Mutating a minibinder against Helicobacter suis beta-lactamase

The target is beta-lactamase from Helicobacter suis.

Target sequence: MLKNIWCVVLVGVLCLGQAKGKGGVYYSMAQKAYQNKDYQKALEYYKKAASMGNVRAYFNLGIMYGNGEGVAQDTDKAIKYFEKACDLGDVDGCEAIK

Starting binder sequence: DEEIRELIERIIETIEKLIEIFLEKIIQLQEQMDKIEEEVREAEKEGDEPKIKELEEKYAALEQQLEDATEMMEKLFHLSQALEALLD

A model of the two together, with the target as the first chain:
């Protein structure tokens, strides 16, 4: 019954990558699809989340276009998505375009 | 002093019980959020935009509760570590 300290660490790990903000449900659905390598669904859900204002979704779209996951690789589109994420305050998006 | 040591041990014990309660709450919140994801998929098939908006609002509220519970557990963990250091 007694939970030791590692249970607290495991919960923190399970909560990694939570997306705050608008479109959070679609962002979560996109991440799950991505983890299952269903890149077509991941693209669909990330685009939905992004259209609703989810900043992390723009970053992840940049990653997918940069890697050609579910779409043909397109560095120009990847950069545009990273720029959008950066403009909206995402530090990783800013790092990706430098 | 022995009385202070016993008090600290009781406080640590209470913190561990609180952590367990928050763990149970977090699991419940994750299950509710997963269920909302299924409901969104169904509402999309029906084209029920008002329902989707309602579900997004519910999801955001649960997401906030999950974040709050996680933060509390992190604080409880750090407090437990500090108190255990006093029991050398």
């Amino acid at each position: 019954m007694l939970k030791n300290i590692w249970c607290v660490v495991l919960v923190g790990v399970l909560c990694l990558g939570q997306a705050k903000g608008k479109g959070g449900v679609y962002y979560s659905m996109a991440q799950k699809a991505y983890q299952n390598k269903d890149y077509q669904k991941a693209l669909e859900y990330y685009k939905k989340a992004a259209s609703m204002g989810n900043v992390r979704a723009y970053f992840n779209l940049g990653i997918m276009y940069g890697n050609g996951e579910g779409v043909a690789q397109d560095t120009d589109k990847a950069i545009k998505y990273f720029e959008k994420a950066c403009d909206l305050g995402d530090v990783d998006g800013c790092e990706a375009i430098k | 002093d022995e009385e202070i040591r016993e008090l600290i041990e009781r406080i640590i014990e209470t913190i561990e019980k609180l952590i367990e309660i928050f763990l149970e709450k977090i699991i419940q919140l994750q299950e509710q959020m997963d269920k909302i994801e299924e409901e969104v998929r169904e509402a999309e098939k029906e084209g029920d935009e008002p329902k989707i908006k309602e579900l997004e609002e519910k999801y955001a509220a649960l997401e906030q509760q999950l974040e709050d519970a996680t933060e509390m557990m992190e604080k409880l963990f750090h407090l437990s570590q500090a108190l255990e250091a006093l029991l050398d």

All structures and binding outcomes here come from computation, and none has been measured.

1. The E20T, L66K mutant is expected to bind about as well as the starting design, the initial baseline. On the binder's first helix, position 20 trades a faint contact with target Met1 for one with Trp6. On its second, Lys66 only grazes target Leu16, so neither new side chain engages much.

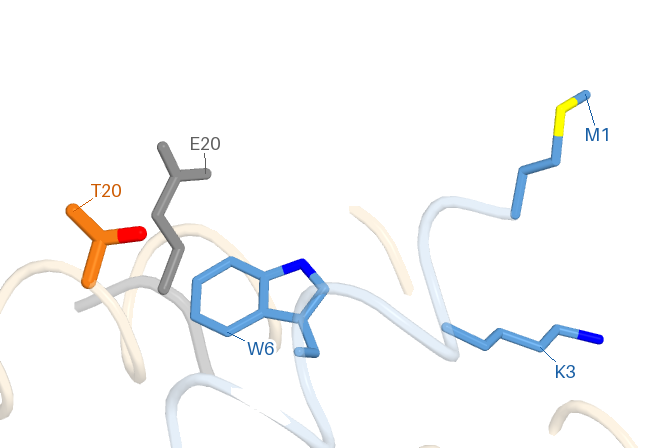
E20T near target Met1, Lys3 and Trp6, with the old side chain gray, the new one orange and target residues blue. Throughout, dashed lines are the polar contacts of just the one model drawn; the text follows the consensus of the predictions, so the two can differ.

2. With E37K and L66T, the design is expected to be a much weaker binder, and no reliable complex is modelled. Binder Glu37, on the first helix, normally hydrogen-bonds to target Ser28, rests against Met29 and forms a salt bridge with Lys32. Leu66 has no lasting contact, so charge reversal beside target Lys32 is the likelier cause.

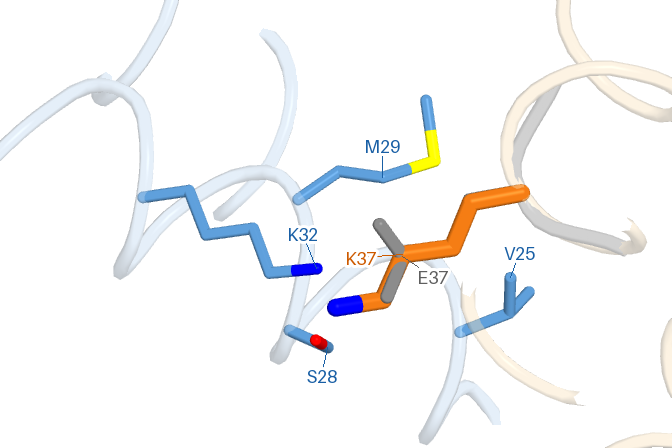
E37K overlaid on the baseline pose, with target Ser28, Met29 and Lys32.

3. D34N with E56Q leaves predicted binding essentially unchanged. Binder Asn34 replaces a salt bridge to target Lys32 with a hydrogen bond, and Gln56 lies against target Met52 as the glutamate does. Neither charge seems essential when a similarly shaped amide takes over.

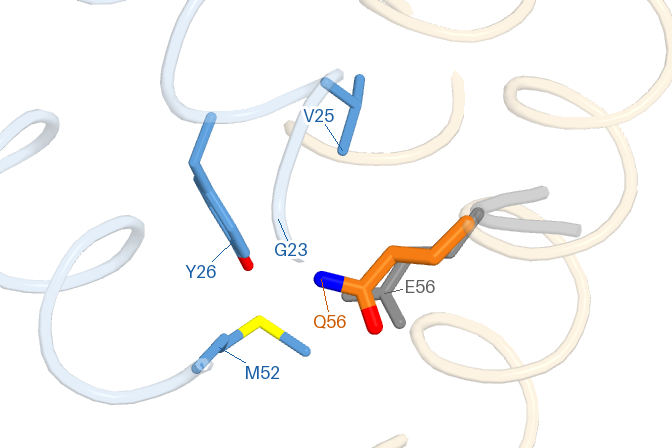
E56Q with target Val25, Tyr26 and Met52.

4. The E16S, E37D mutant is expected to be a weaker binder and has no dependable pose. Binder Glu16 merely brushes target Leu2. Asp37 keeps its charge but may be too short to reach both Ser28 and Lys32 on the target, though the mutations are not tested separately.

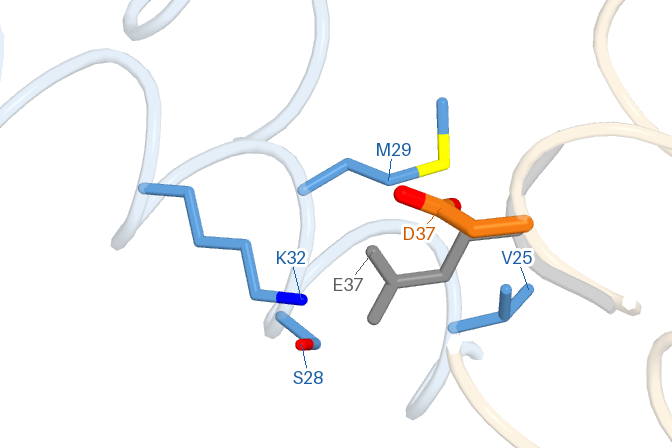
E37D overlaid on the baseline pose, with target Ser28, Met29 and Lys32.

5. E20L is expected to bind much like the baseline. The leucine settles against target Trp6, where the glutamate only skims Met1. An aliphatic side chain suits an aromatic ring, but this added contact brings no clear benefit.

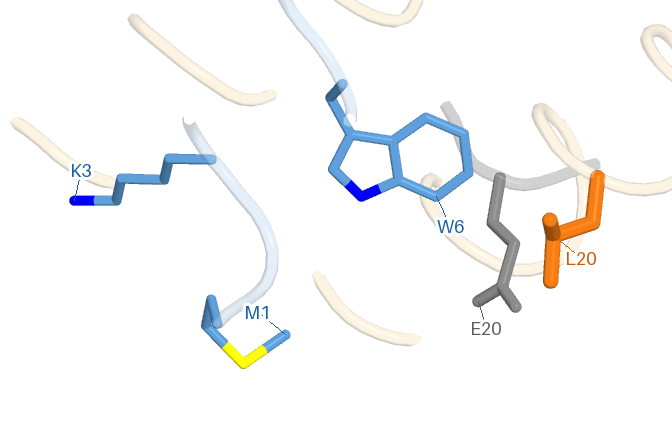
E20L with target Met1, Lys3 and Trp6.

6. E44K alone is expected to make a far weaker binder, with no trustworthy pose. Binder Glu44, on the first helix, lies against target Tyr26 and hydrogen-bonds to it. Lysine cannot accept a hydrogen bond from the tyrosine hydroxyl, and it probably also puts positive charge near target Lys48.

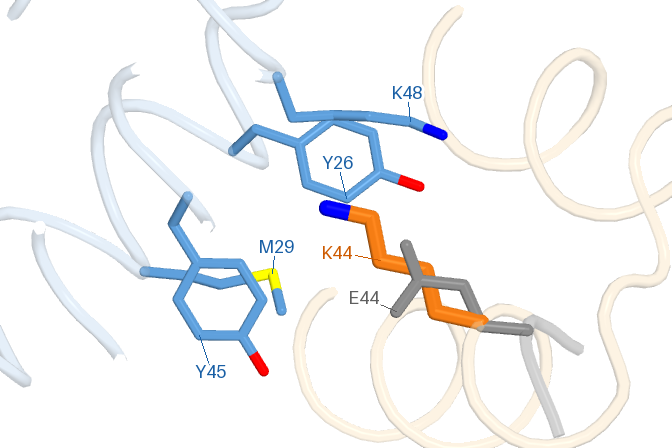
E44K overlaid on the baseline pose, with target Tyr26, Tyr45 and Lys48.

7. The E63D mutant is expected to be a much stronger binder and becomes the baseline. Binder Glu63, on the second helix, hardly reaches the target loop at Ala19 to Gly21. Asp63 nestles against target Lys20, hydrogen-bonds to its backbone and takes over the salt bridge from binder Glu67. The pose shifts, bringing binder Leu66 and Thr70 onto target Gly17. The shorter acid probably lets the helix sit closer.

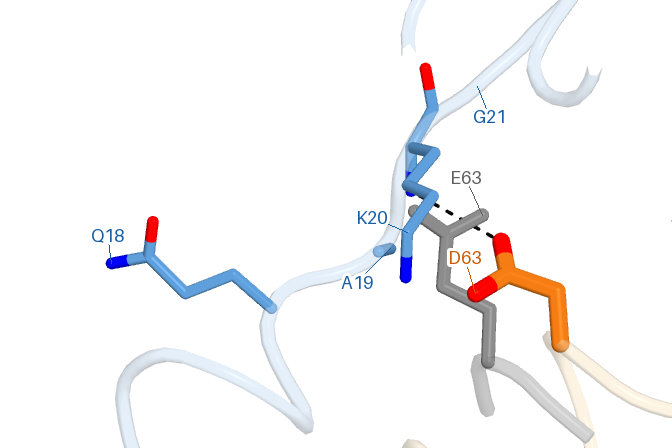
E63D with target Ala19, Lys20 and Gly21.

8. Combining E37H and E74R is expected to give a much weaker binder. Binder His37 keeps the hydrogen bond to target Ser28 but loses the salt bridge to Lys32, while Arg74 still touches target Leu14. Binder Asp63 also loses its packing and backbone hydrogen bond at target Lys20. Either loss could contribute.

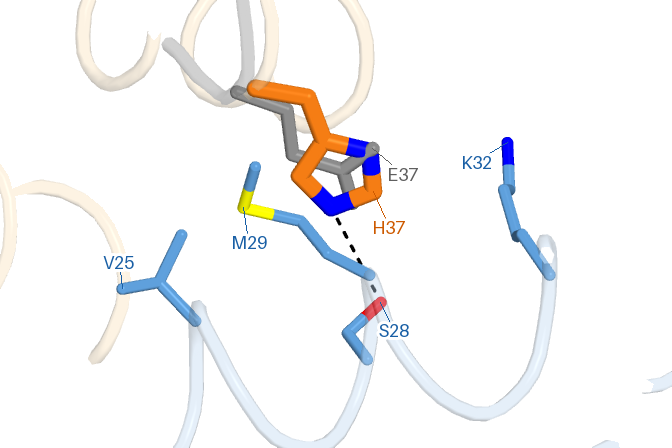
E37H with target Ser28, Met29 and Lys32.

9. The L23R, M73F mutant is expected to be a weaker binder. Binder Leu23 covers target Val9 and Val13, a nonpolar surface that the charged arginine leaves. Binder Phe73 touches target Leu10 but lacks the methionine's contact with Val13. The pose also moves, loosening binder Asp63 from target Lys20.

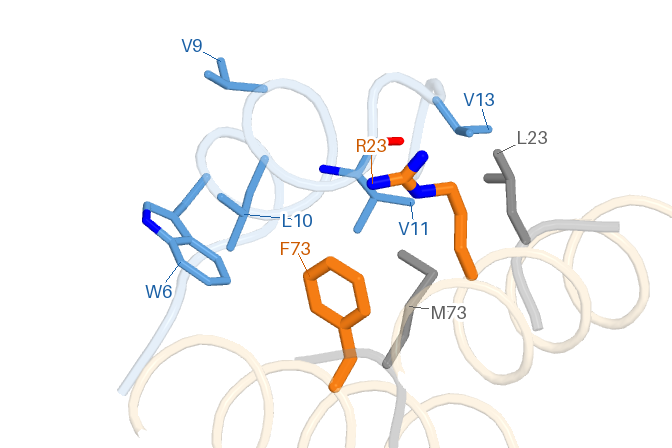
M73F and L23R with target Val9, Leu10 and Val13.

10. E20T, now on its own, makes no appreciable difference to predicted binding. In this baseline, binder Glu20 rests on target Trp6, which the shorter threonine scarcely reaches. That contact appears dispensable.

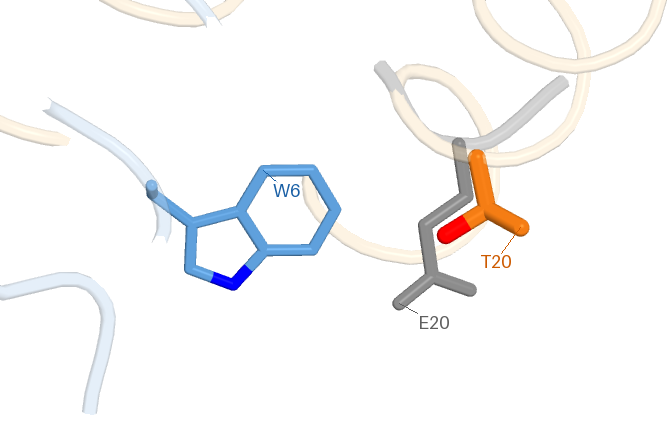
E20T with target Trp6.

11. E44M with Y59V is expected to produce a far weaker binder, and no reliable pose emerges. Methionine cannot reproduce binder Glu44's polar bonds to target Tyr26 and Lys48. Valine lacks the broad ring that binder Tyr59, on the second helix, lays across target Lys20, Gly24 and Val25. The harm could come from either or both.

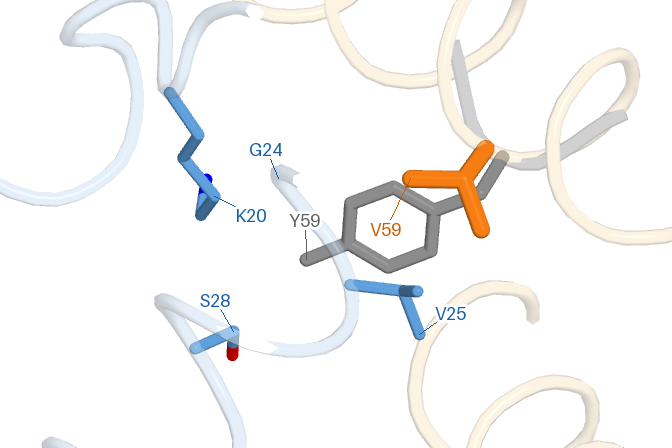
Y59V overlaid on the baseline pose, with target Lys20, Gly24 and Val25.

12. The R41E, M73F mutant is expected to be a stronger binder, and both mutations enter the baseline. Binder position 41 exchanges packing on target Met29 for a salt bridge to target Lys41, while binder Phe73 covers the nonpolar target Leu10 and Val13. Neither can be credited alone, but the result suggests that L23R was the liability in mutant 9.

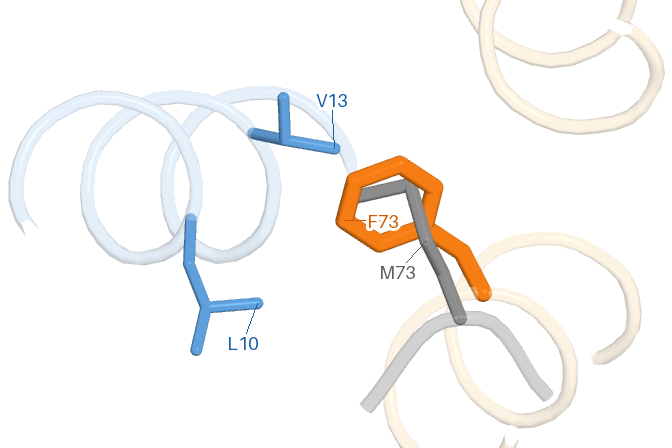
M73F with target Leu10 and Val13.

13. With Q30N and E56R, the design is expected to be a much weaker binder, lacking a credible pose. Binder Gln30 lies against target Leu16, which asparagine may not reach. Binder Glu56 has only glancing contacts, including target Met52, so lost packing there explains little. Arginine's bulk, or its charge near target Lys48, may be the problem.

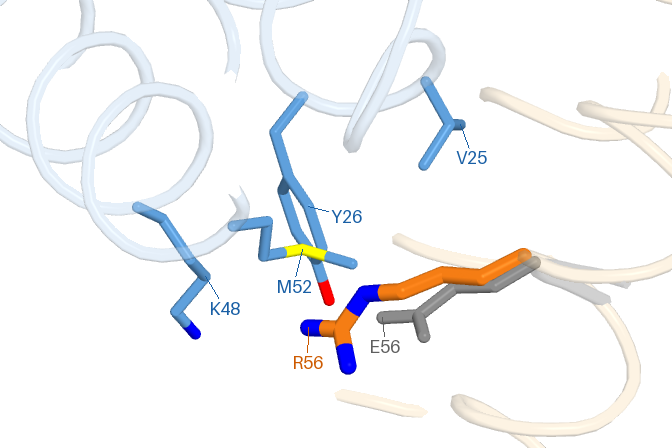
E56R overlaid on the baseline pose, with target Tyr26, Lys48 and Met52.

14. I19M together with E67Q is expected to yield a stronger binder, which becomes the baseline. The longer, flexible binder Met19 reaches target Trp6, with which isoleucine has no stable contact. Neutral Gln67 firms up the binder's faint contact with target Ala19. Binder Leu23 and Ile26 also settle onto target Val9 and Val13, so the gain may reflect a closer overall fit.

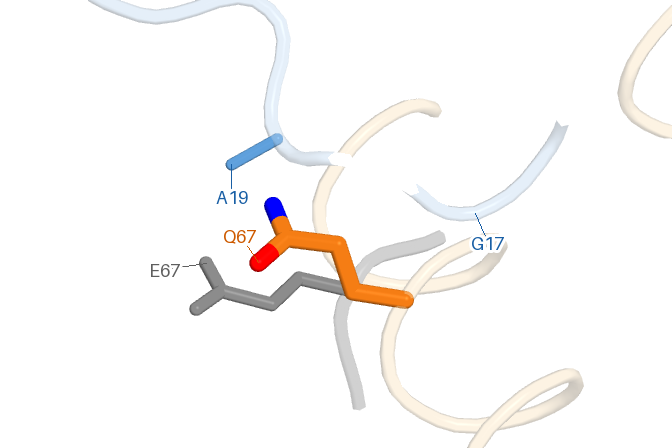
E67Q with target Gly17 and Ala19.

15. The E37K, V40A mutant is expected to be a far weaker binder. Binder Lys37 touches target Ser28 but makes neither the hydrogen bond nor the salt bridge to Lys32. Ala40 is too small to maintain the binder's packing on target Val25, Tyr26 and Met29. Binder Glu41 switches to target Lys32, and binder Glu44 loses its hydrogen bond to target Tyr26, suggesting that the whole patch is disturbed.

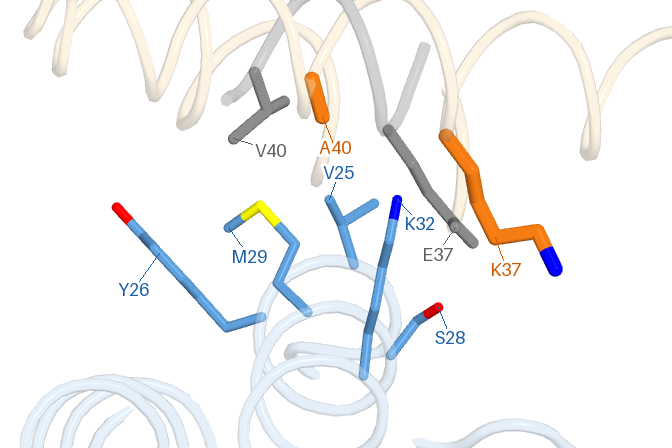
E37K and V40A with target Val25, Tyr26, Ser28, Met29 and Lys32.

16. Reverting with D63E is expected to make a weaker binder. Glutamate still touches target Lys20 and hydrogen-bonds to its backbone, but the salt bridge disappears, and binder Glu37 and Val40 come off target Val25. The charge is unchanged, which points to side-chain length as the deciding factor.

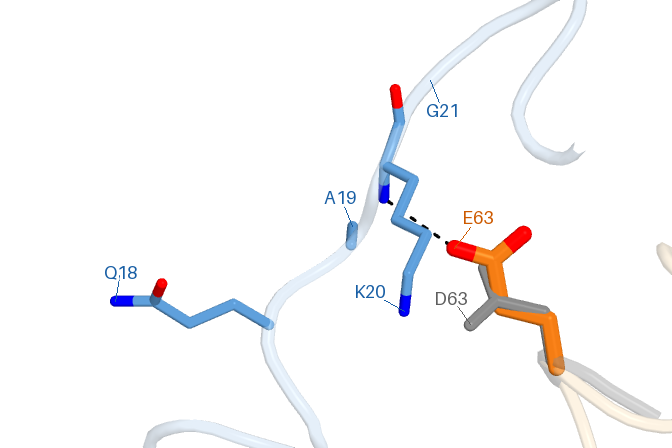
D63E with target Ala19, Lys20 and Gly21.

17. The I26E, E74V mutant is expected to bind about as well as the baseline, and is not kept. Binder Glu26 still meets target Val13, presumably through its methylene groups, while Val74 largely withdraws from target Leu10 and Leu14. Both positions seem tolerant, unless the effects cancel.

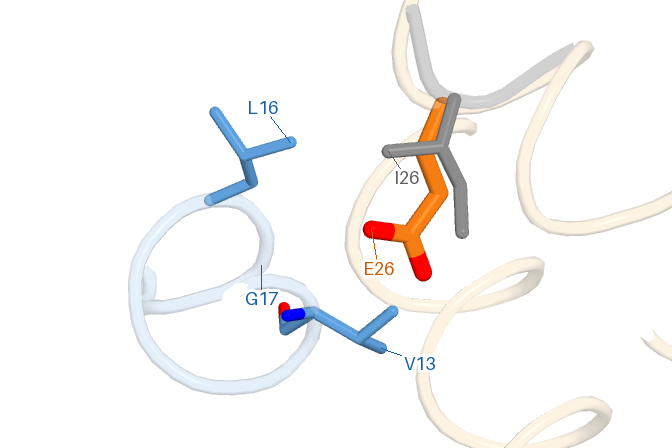
I26E with target Val13, Leu16 and Gly17.

18. E37Q plus F73Y is expected to give a much weaker binder, with no dependable pose. Glutamine removes the charge that pairs binder Glu37 with target Lys32. Tyrosine adds a hydroxyl where binder Phe73 meets the hydrophobic target Trp6, Val9, Leu10 and Val13. Either change could be costly.

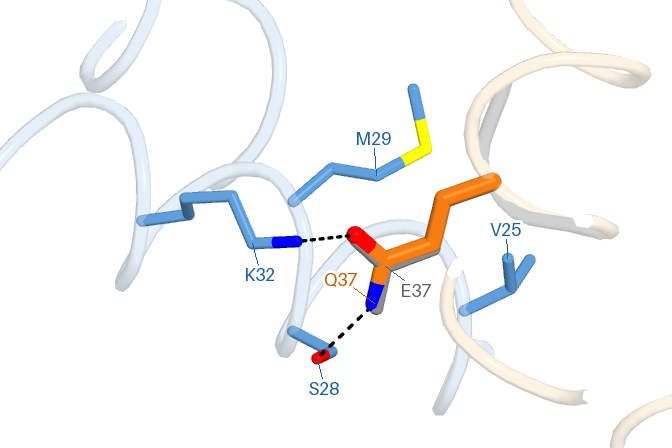
E37Q overlaid on the baseline pose, with target Ser28, Met29 and Lys32.

19. E16D leaves predicted binding about level, and the baseline stays. Binder Glu16 rests against target Trp6, and the shorter aspartate only grazes it. As at binder position 20, this contact seems to matter little.

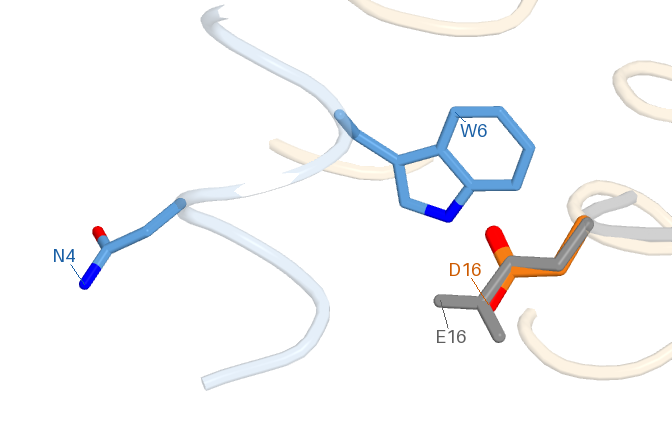
E16D with target Asn4 and Trp6.

The best design is mutant 14, which carries I19M, R41E, E63D, E67Q and M73F. It is expected to be a much stronger binder than the starting design, and its interface is modelled with confidence.

Final binder sequence: DEEIRELIERIIETIEKLMEIFLEKIIQLQEQMDKIEEEVEEAEKEGDEPKIKELEEKYAALDQQLQDATEMFEKLFHLSQALEALLD

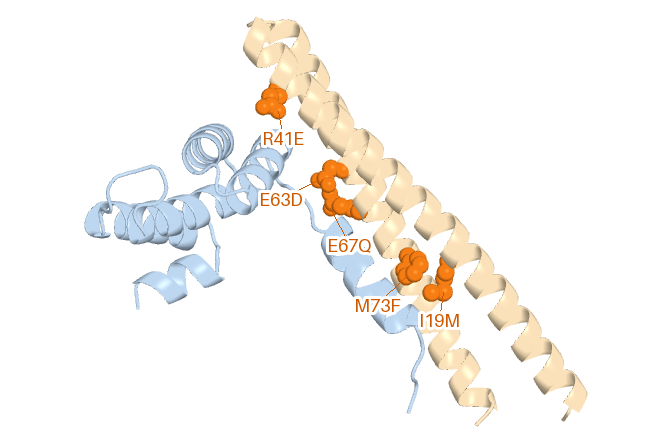
The final complex, with the target pale blue, the binder pale orange and the mutated side chains as orange spheres.

The predictions favor a binder with well-placed acids. Single mutations give the clearest evidence: binder position 63 prefers aspartate to glutamate against target Lys20, and position 44 prefers glutamate to lysine against target Tyr26. Binder Glu37, linking target Ser28 and Lys32, also looks important. Every mutant replacing it is predicted to bind more weakly, although each carries a second mutation. Binder Glu41, facing target Lys41, belongs to a favored pair of mutations.

The predictions also favor hydrophobic cover: binder Met19, Leu23, Phe73 and Phe77 along the target helix from Trp6 to Val13, and binder Val40 and Tyr59 around target Val25. Neutral Gln67 suits the binder's contact with target Ala19. These preferences rest on paired mutations or contacts alone. Binder positions 16 and 20 are tolerant, and 26, 34 and 74 appear to accept the particular changes in mutants 3 and 17. The modelled results argue against positive charge at binder positions 37 and 44 and, less firmly, against arginine at 23 or 56, smaller side chains at 40 or 59, and a hydroxyl at 73.